Engineer: A tyrosine on one of the target's helices offers a binder both an aromatic ring and a hydroxyl. The target is an RsbT co-antagonist protein RsbRD N-terminal domain-containing protein from Desulfobacterales, and the binder is a nanobody, numbered sequentially along its chain.

Target: MDSYEAFIAFSQSEKIKSALIWISHSLEQLSSFSAGEKQGAEKIIRTLLGMIAHETHLSRRLARGETWKEVAKHIDQAMVMIYSGVPQEATFHLTRALTQVTSISHESMSVLKEKGFFENEE

Starting nanobody: EVQLVESGGGLVQPGGSLRLSCAASGGTIRNSIVGWFRQAPGKEREFVAAIQADNQVAAYADSVKGRFTISADNSKNTAYLQMNSLKPEDTAVYYCAKSRGDGYSDWGQGTLVTVSS

Predicted starting complex, target first:
Amino acid sequence: MDSYEAFIAFSQSEKIKSALIWISHSLEQLSSFSAGEKQGAEKIIRTLLGMIAHETHLSRRLARGETWKEVAKHIDQAMVMIYSGVPQEATFHLTRALTQVTSISHESMSVLKEKGFFENEE
Amino acid sequence: EVQLVESGGGLVQPGGSLRLSCAASGGTIRNSIVGWFRQAPGKEREFVAAIQADNQVAAYADSVKGRFTISADNSKNTAYLQMNSLKPEDTAVYYCAKSRGDGYSDWGQGTLVTVSS
């Protein structure tokens, strides 16, 4: 992994990690909504998850990590559960994606440290 | 205008297997999630399994994981539900449905599965 790939992997993994956390919390709050509110909230959640799926596929092309393929698979599985009317089942798949993207974040940060990105120039 | 027709239901003994088919016409299952739902007498319709036809990503209800397998054949415009190790609790009318966007909009007429001695 070169410096460019490590930078992209770190930036993308941190972004996707945060988004997955926010989506998971939003799904947990659905049970407190009325039926009409739940329908609207689910639509927004599906839209955001689709955007995260797009960012994940972009990361596969830019960072060339096989782990990104597994992240994308888990996000797609979560999407299937939400579209199927069982959003509570989506959380399992989002947790799997979160584990994988967190691993990418740690690995890419280690590469950046190894290449001296956090050392003083002097 | 997509029409979905289920087939393959019937009477089977506990521990047996059945394969359900959901044939689509008047439209494609591509770019769609195809799902199976079931409804036992006096109960609400419940989710069984779903698959995204384009990438073959599948998801299952906990009650059927390890026993049922959903698949989609885009060239035949058909989704399948392979049901193994059937139990009396699986007795229900099984419906296939096709989703695009905000939920399942196209439904089949249902096929009856009876698991009994």

Analyst: Every structure and change in binding here is a computational prediction, not a measurement. Each variant is compared with the parent, the best design so far.

Engineer: Is binding lower or higher after changing the binder's tyrosine 104 to phenylalanine, in CDR3?

Analyst: Lower, by prediction. The edit removes a hydroxyl, but neither design has a reliable placement on the target, so contacts cannot explain the loss.

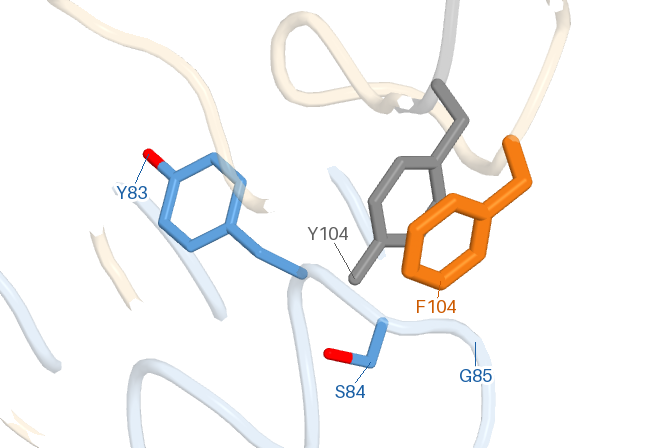
Tyrosine 104 to phenylalanine, with the old side chain gray, the new one orange, and target Tyr83, Ser84 and Gly85 blue. The close-ups each come from a single predicted structure, whose polar contacts are dashed; only those that persist from model to model count as bonds in the text.

Engineer: How would binding shift with alanine 50 to tryptophan, in CDR2?

Analyst: It is predicted to weaken. The bulky ring may be hard to accommodate, though both placements are too uncertain to tell.

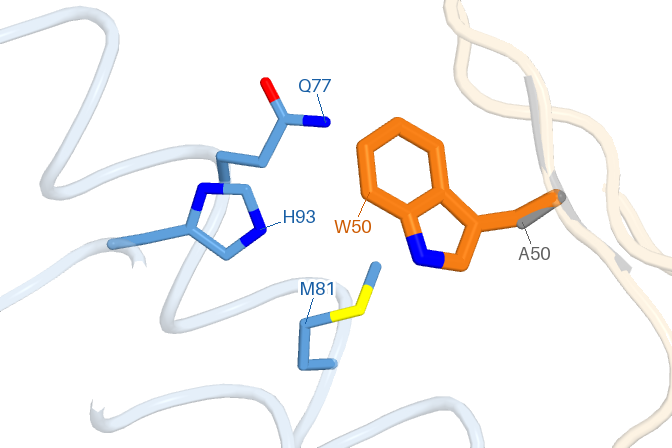
Alanine 50 to tryptophan, superimposed near target Gln77, Met81 and His93.

Engineer: In which direction does serine 99 to asparagine, in CDR3, push binding?

Analyst: Nowhere much; predicted binding stays put. One polar side chain replaces another, and the binder still finds no definite position.

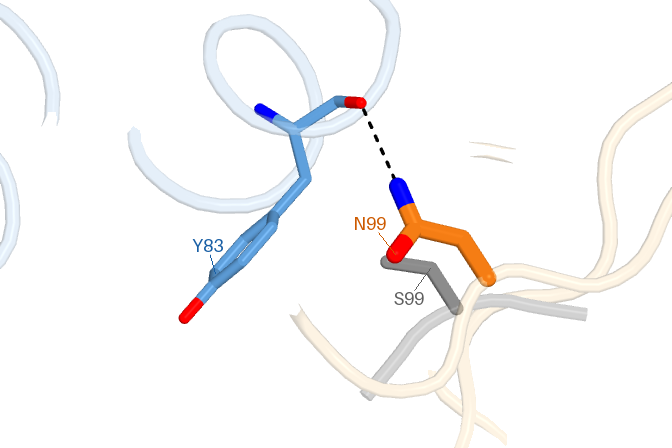
Serine 99 to asparagine, beside target Tyr83.

Engineer: Could isoleucine 33 to leucine, in CDR1, cost the binder some grip?

Analyst: No, the modelled grip tightens, and this becomes the parent. The binder now settles into place, with Leu33 against target Val80 and Tyr83. Branching farther from the backbone may help the side chain fit that hydrophobic patch.

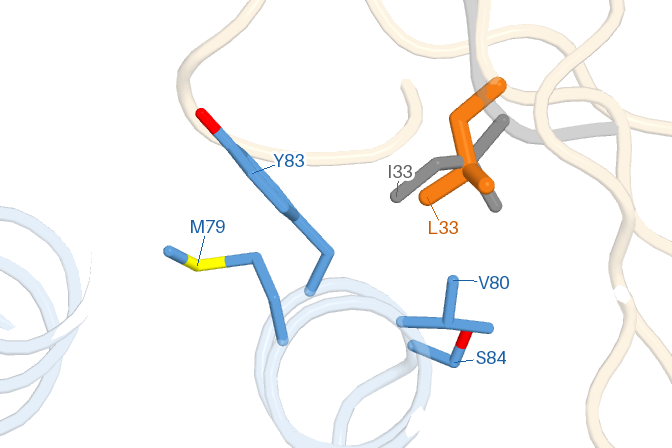
Isoleucine 33 to leucine, with target Met79, Val80, Tyr83 and Ser84.

Engineer: Could tyrosine 104 to serine weaken the interaction?

Analyst: Yes, the predicted loss is large. The parent's Tyr104 rests on target Ser84 and hydrogen-bonds to it, whereas the variant has no dependable placement. Serine keeps a hydroxyl but probably lacks the reach and packing surface.

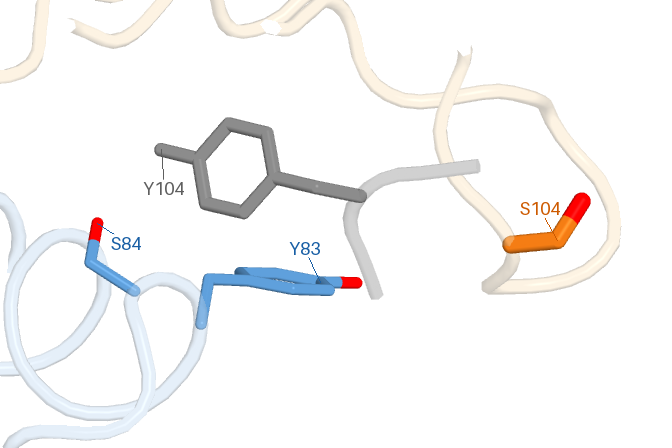
Tyrosine 104 to serine, superimposed near target Tyr83 and Ser84.

Engineer: Are serine 99 to leucine and tyrosine 104 to arginine together expected to increase affinity?

Analyst: No; a large decrease is expected. In the parent, Ser99 grazes target Tyr83 while Tyr104 holds target Ser84. With both replaced, the docking becomes uncertain. Losing the tyrosine is a plausible cause, but the pair does not isolate it.

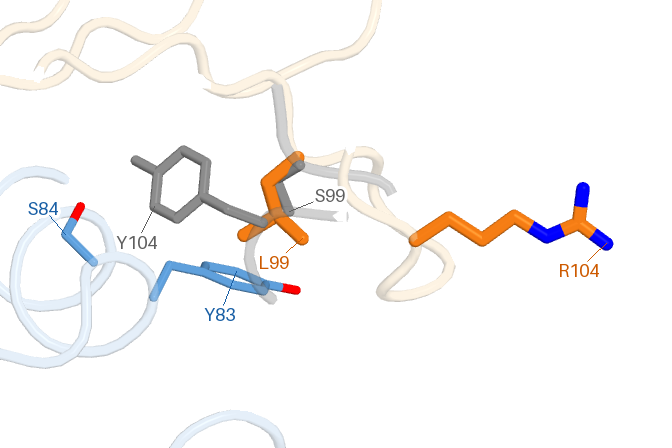
Serine 99 to leucine and tyrosine 104 to arginine, superimposed near target Tyr83 and Ser84.

Engineer: Is binding lower or higher after tyrosine 104 to asparagine?

Analyst: Much lower in the prediction, with no clear bound arrangement. Asparagine can form hydrogen bonds, but is probably too short to reproduce tyrosine's hold on target Ser84.

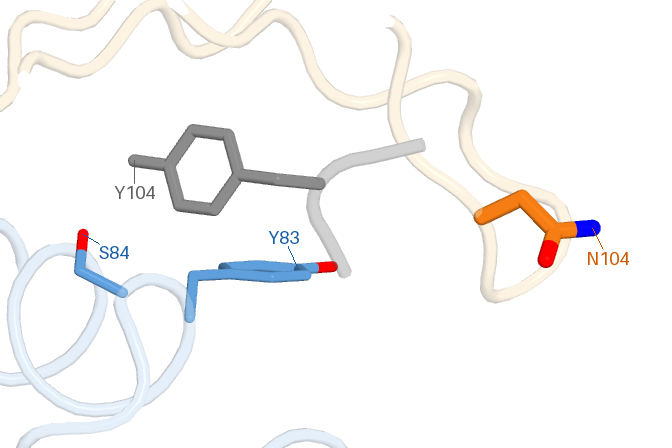
Tyrosine 104 to asparagine, superimposed near target Tyr83 and Ser84.

Engineer: How would binding shift with threonine 28 to alanine in CDR1 and alanine 58 to glycine in CDR2?

Analyst: It is not expected to shift, so the parent stays. Position 28 has no lasting target contact either way. Position 58 hydrogen-bonds to target Gln77 through its backbone, which glycine also does.

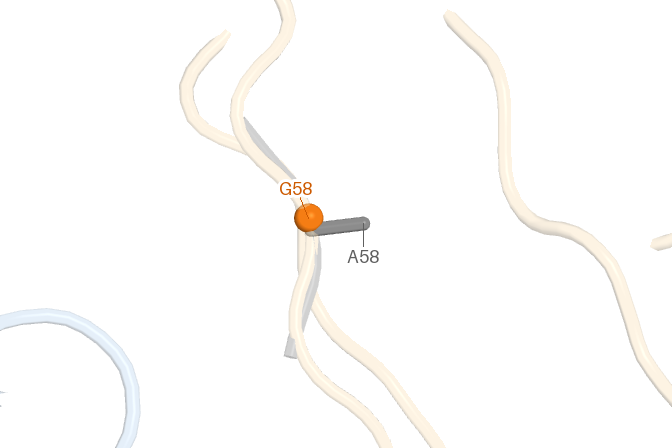
Alanine 58 to glycine, with no target residue close enough to draw.

Engineer: In which direction does glycine 101 to glutamate, in CDR3, push binding?

Analyst: Downward, as computed. The backbone of Gly101 hydrogen-bonds to target Tyr83, while the variant cannot be placed with confidence. The loop may need glycine's flexibility, or may tolerate the added charge poorly.

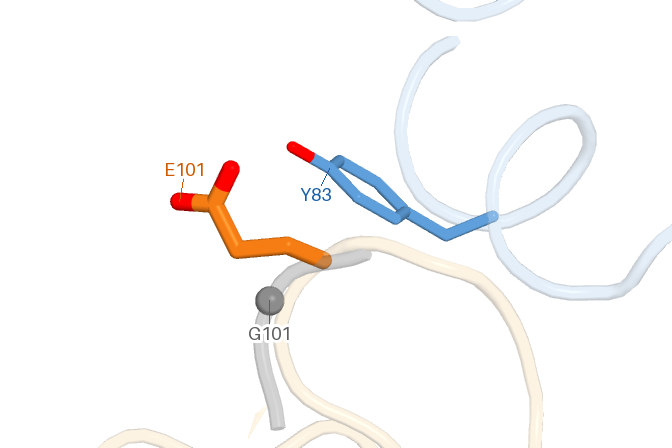
Glycine 101 to glutamate, beside target Tyr83.

Engineer: Could alanine 50 to threonine cost some grip?

Analyst: Yes, the predicted grip loosens sharply. Ala50 just brushes target Val80 and Ser84, and with threonine the binder loses its defined position. Together with the tryptophan result, this suggests little room for a larger side chain.

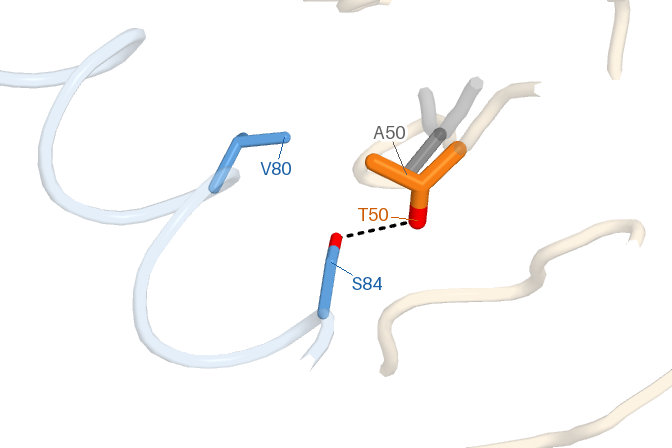
Alanine 50 to threonine, with target Val80 and Ser84.

Engineer: Could glutamine 52 to lysine in CDR2, with glycine 103 to arginine in CDR3, weaken the interaction?

Analyst: Unlikely; they are predicted to strengthen it, and both carry forward. Gln52 has no persistent contact, whereas Lys52 lies against target Asp76 and Val80 and forms a salt bridge with Asp76. Gly103 skims target Tyr83, Arg103 has no stable partner, and binder Val57 stops packing against target Gln77. Lysine's charged tip and hydrocarbon stem suit its neighbours, though neither edit can be credited alone.

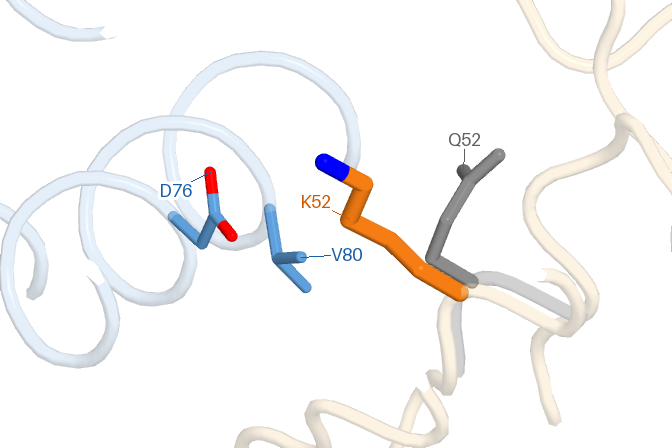
Glutamine 52 to lysine, with target Asp76 and Val80.

Engineer: On this parent, is tyrosine 104 to phenylalanine expected to increase affinity?

Analyst: No; a large decrease is expected. Phenylalanine sits against target Tyr83 and Ser84, but the hydrogen bond to Ser84 disappears, and binder Leu33 comes off target Val80. A ring without the hydroxyl appears insufficient.

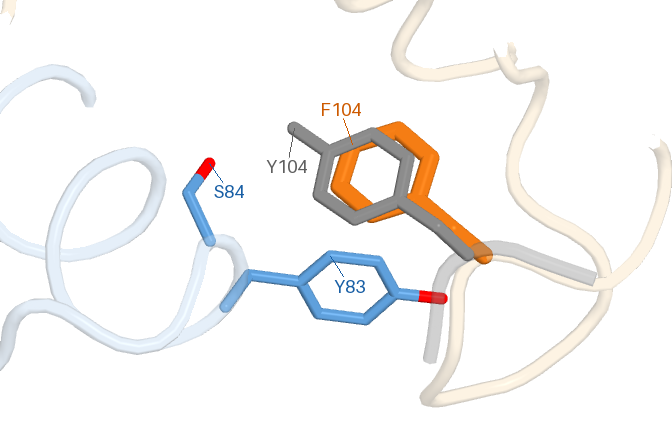
Tyrosine 104 to phenylalanine, with target Tyr83 and Ser84.

Engineer: Is binding lower or higher after returning leucine 33 to isoleucine?

Analyst: Neither; it is predicted to be essentially the same, and leucine stays. Isoleucine keeps the contact with target Tyr83 but loses Val80. Leucine's earlier advantage seems to depend on context, perhaps because binder Lys52 now also covers Val80.

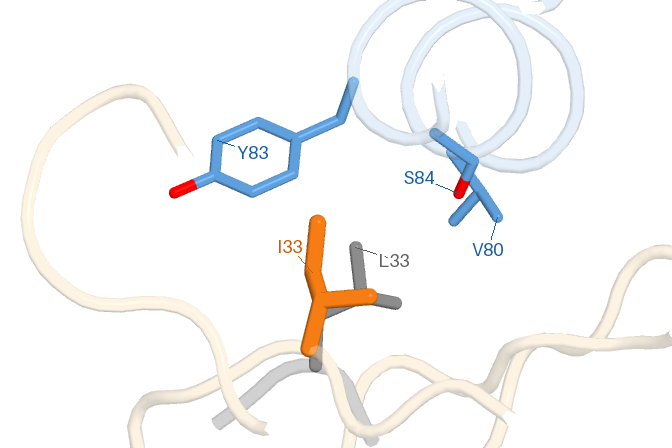
Leucine 33 to isoleucine, with target Val80, Tyr83 and Ser84.

Engineer: How would binding shift with alanine 58 to arginine?

Analyst: It is expected to weaken. The backbone hydrogen bond to target Gln77 survives, so the contacts do not explain why the long, charged side chain fares worse.

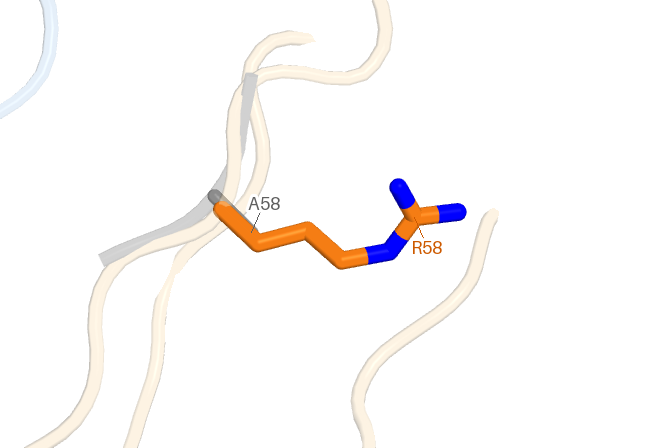
Alanine 58 to arginine, with no target residue near enough to show.

Engineer: In which direction does serine 105 to glycine, in CDR3, push binding?

Analyst: Upward in the prediction, making this the parent. Neither residue consistently touches the target, but the binder's framework Asp62 gains packing against target Glu89. The effect looks indirect, with glycine possibly letting the loop settle more comfortably.

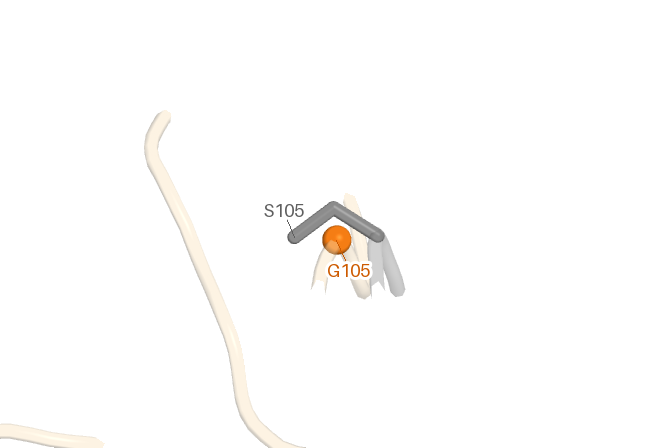
Serine 105 to glycine, with no target residue close enough to draw.

Engineer: Could aspartate 102 to glutamate and tyrosine 104 to glutamine, both in CDR3, cost some grip?

Analyst: Yes, the modelled grip loosens greatly. The parent's Asp102 makes a salt bridge with target Lys43 and a backbone hydrogen bond to target Arg46. Its Tyr104 lies against target Tyr83 and Ser84, hydrogen-bonding to the latter. The variant has no trustworthy placement. Glutamate moves the charge outward and glutamine lacks the ring, but their effects cannot be separated.

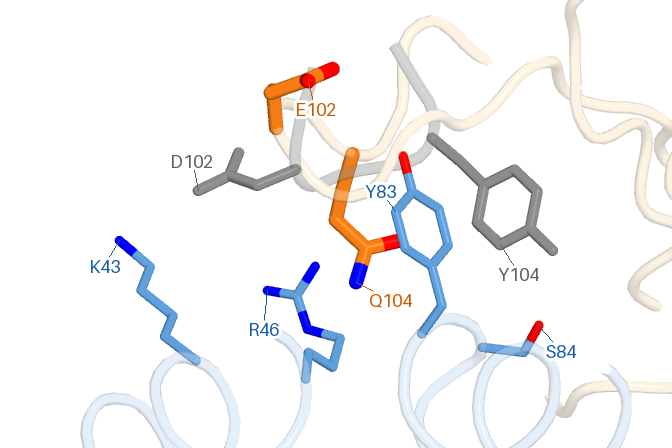
Aspartate 102 to glutamate and tyrosine 104 to glutamine, superimposed near target Lys43, Arg46, Tyr83 and Ser84.

Engineer: Could serine 99 to arginine with tyrosine 104 to isoleucine weaken the interaction?

Analyst: Yes, weakening is predicted. Arg99 meets target Tyr83 as serine does. Ile104 touches target Ser84 without hydrogen-bonding to it, and bonds backbone to backbone with Tyr83. Binder Phe37 and Asp102 gain packing against target Ser84 and Arg46 respectively. However, binder Gly101 loses its bond to Tyr83, and Asp62 its bond and packing with target Glu89. The new contacts apparently fail to compensate.

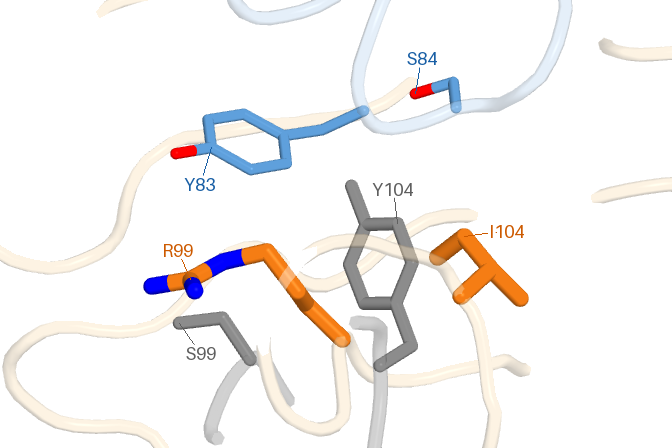
Serine 99 to arginine and tyrosine 104 to isoleucine, with target Tyr83 and Ser84.

Engineer: Is leucine 33 to methionine expected to increase affinity?

Analyst: No; little change is expected, so leucine remains. Methionine, also hydrophobic, covers the same target Val80 and Tyr83, although binder Asp62 no longer packs against target Glu89.

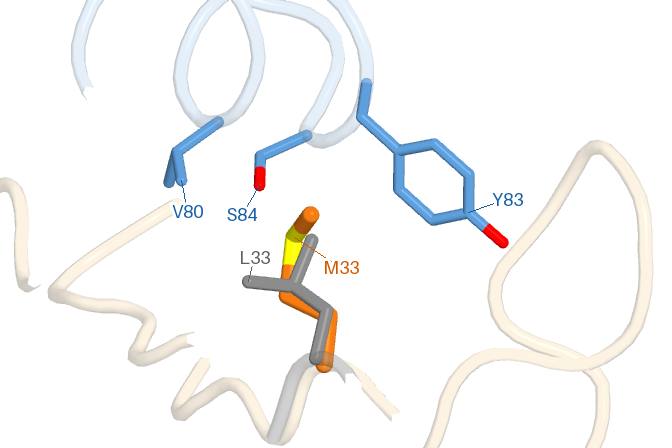
Leucine 33 to methionine, with target Val80, Tyr83 and Ser84.

Engineer: Is binding lower or higher after threonine 28 to alanine alone?

Analyst: Neither; computed binding is about the same, and the parent stands. Neither side chain engages the target steadily, so there is probably little to lose.

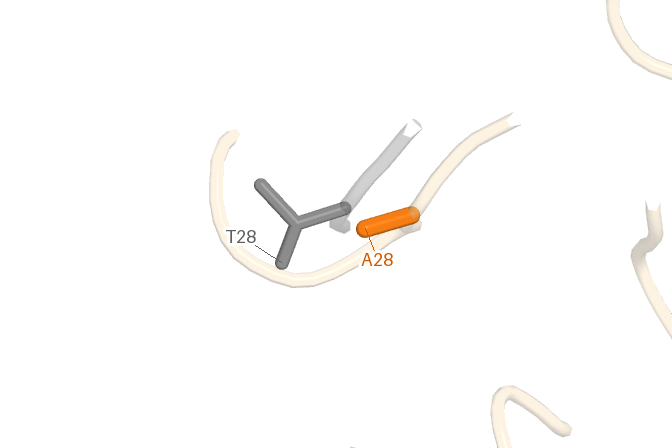
Threonine 28 to alanine, with no target residue near enough to show.

Engineer: Which design comes out best overall?

Analyst: The one combining isoleucine 33 to leucine, glutamine 52 to lysine, glycine 103 to arginine and serine 105 to glycine. It is predicted to bind far better than the start, with a confidently modelled interface.

Final nanobody: EVQLVESGGGLVQPGGSLRLSCAASGGTIRNSLVGWFRQAPGKEREFVAAIKADNQVAAYADSVKGRFTISADNSKNTAYLQMNSLKPEDTAVYYCAKSRGDRYGDWGQGTLVTVSS

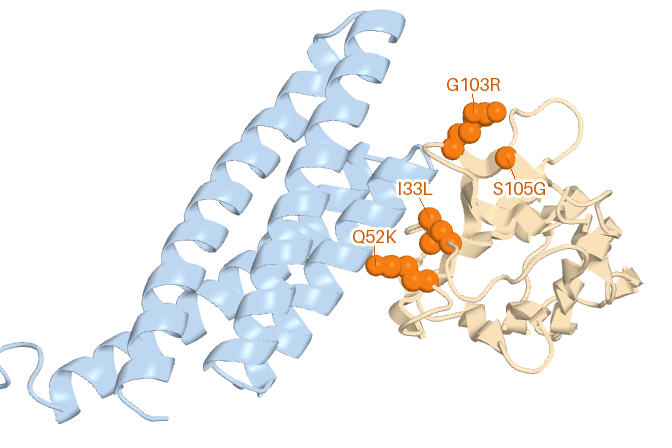
The whole final complex, with the target pale blue, the binder pale orange and side chains that differ from the start as orange spheres.

Engineer: What does this target want from a binder?

Analyst: The predictions favor packing around target Val80, Tyr83 and Ser84, flanked by complementary charges. The clearest preference is tyrosine at binder position 104, supplying both ring and hydroxyl. Position 33 suits a hydrophobic side chain, with isoleucine and methionine matching leucine in later parents. Positive Lys52 pairs with target Asp76, and negative Asp102 with target Lys43, though no variant isolates either.

Around these, binder Phe47 covers target Met81, Ser84 and Val86, and binder Ala59 meets target Gln77, Val80 and Met81. The binder's Asn55 and Val57 add contacts with target Asp76. Its backbone hydrogen-bonds to target Gln77 from position 58 and, in the final design, to Tyr83 from positions 101 and 103.

The predictions also favor small residues in the binder's loops: alanine at 50, alanine or glycine at 58, and glycine at 101 and 105. They argue against adding bulk at those positions, and most consistently against replacing Tyr104.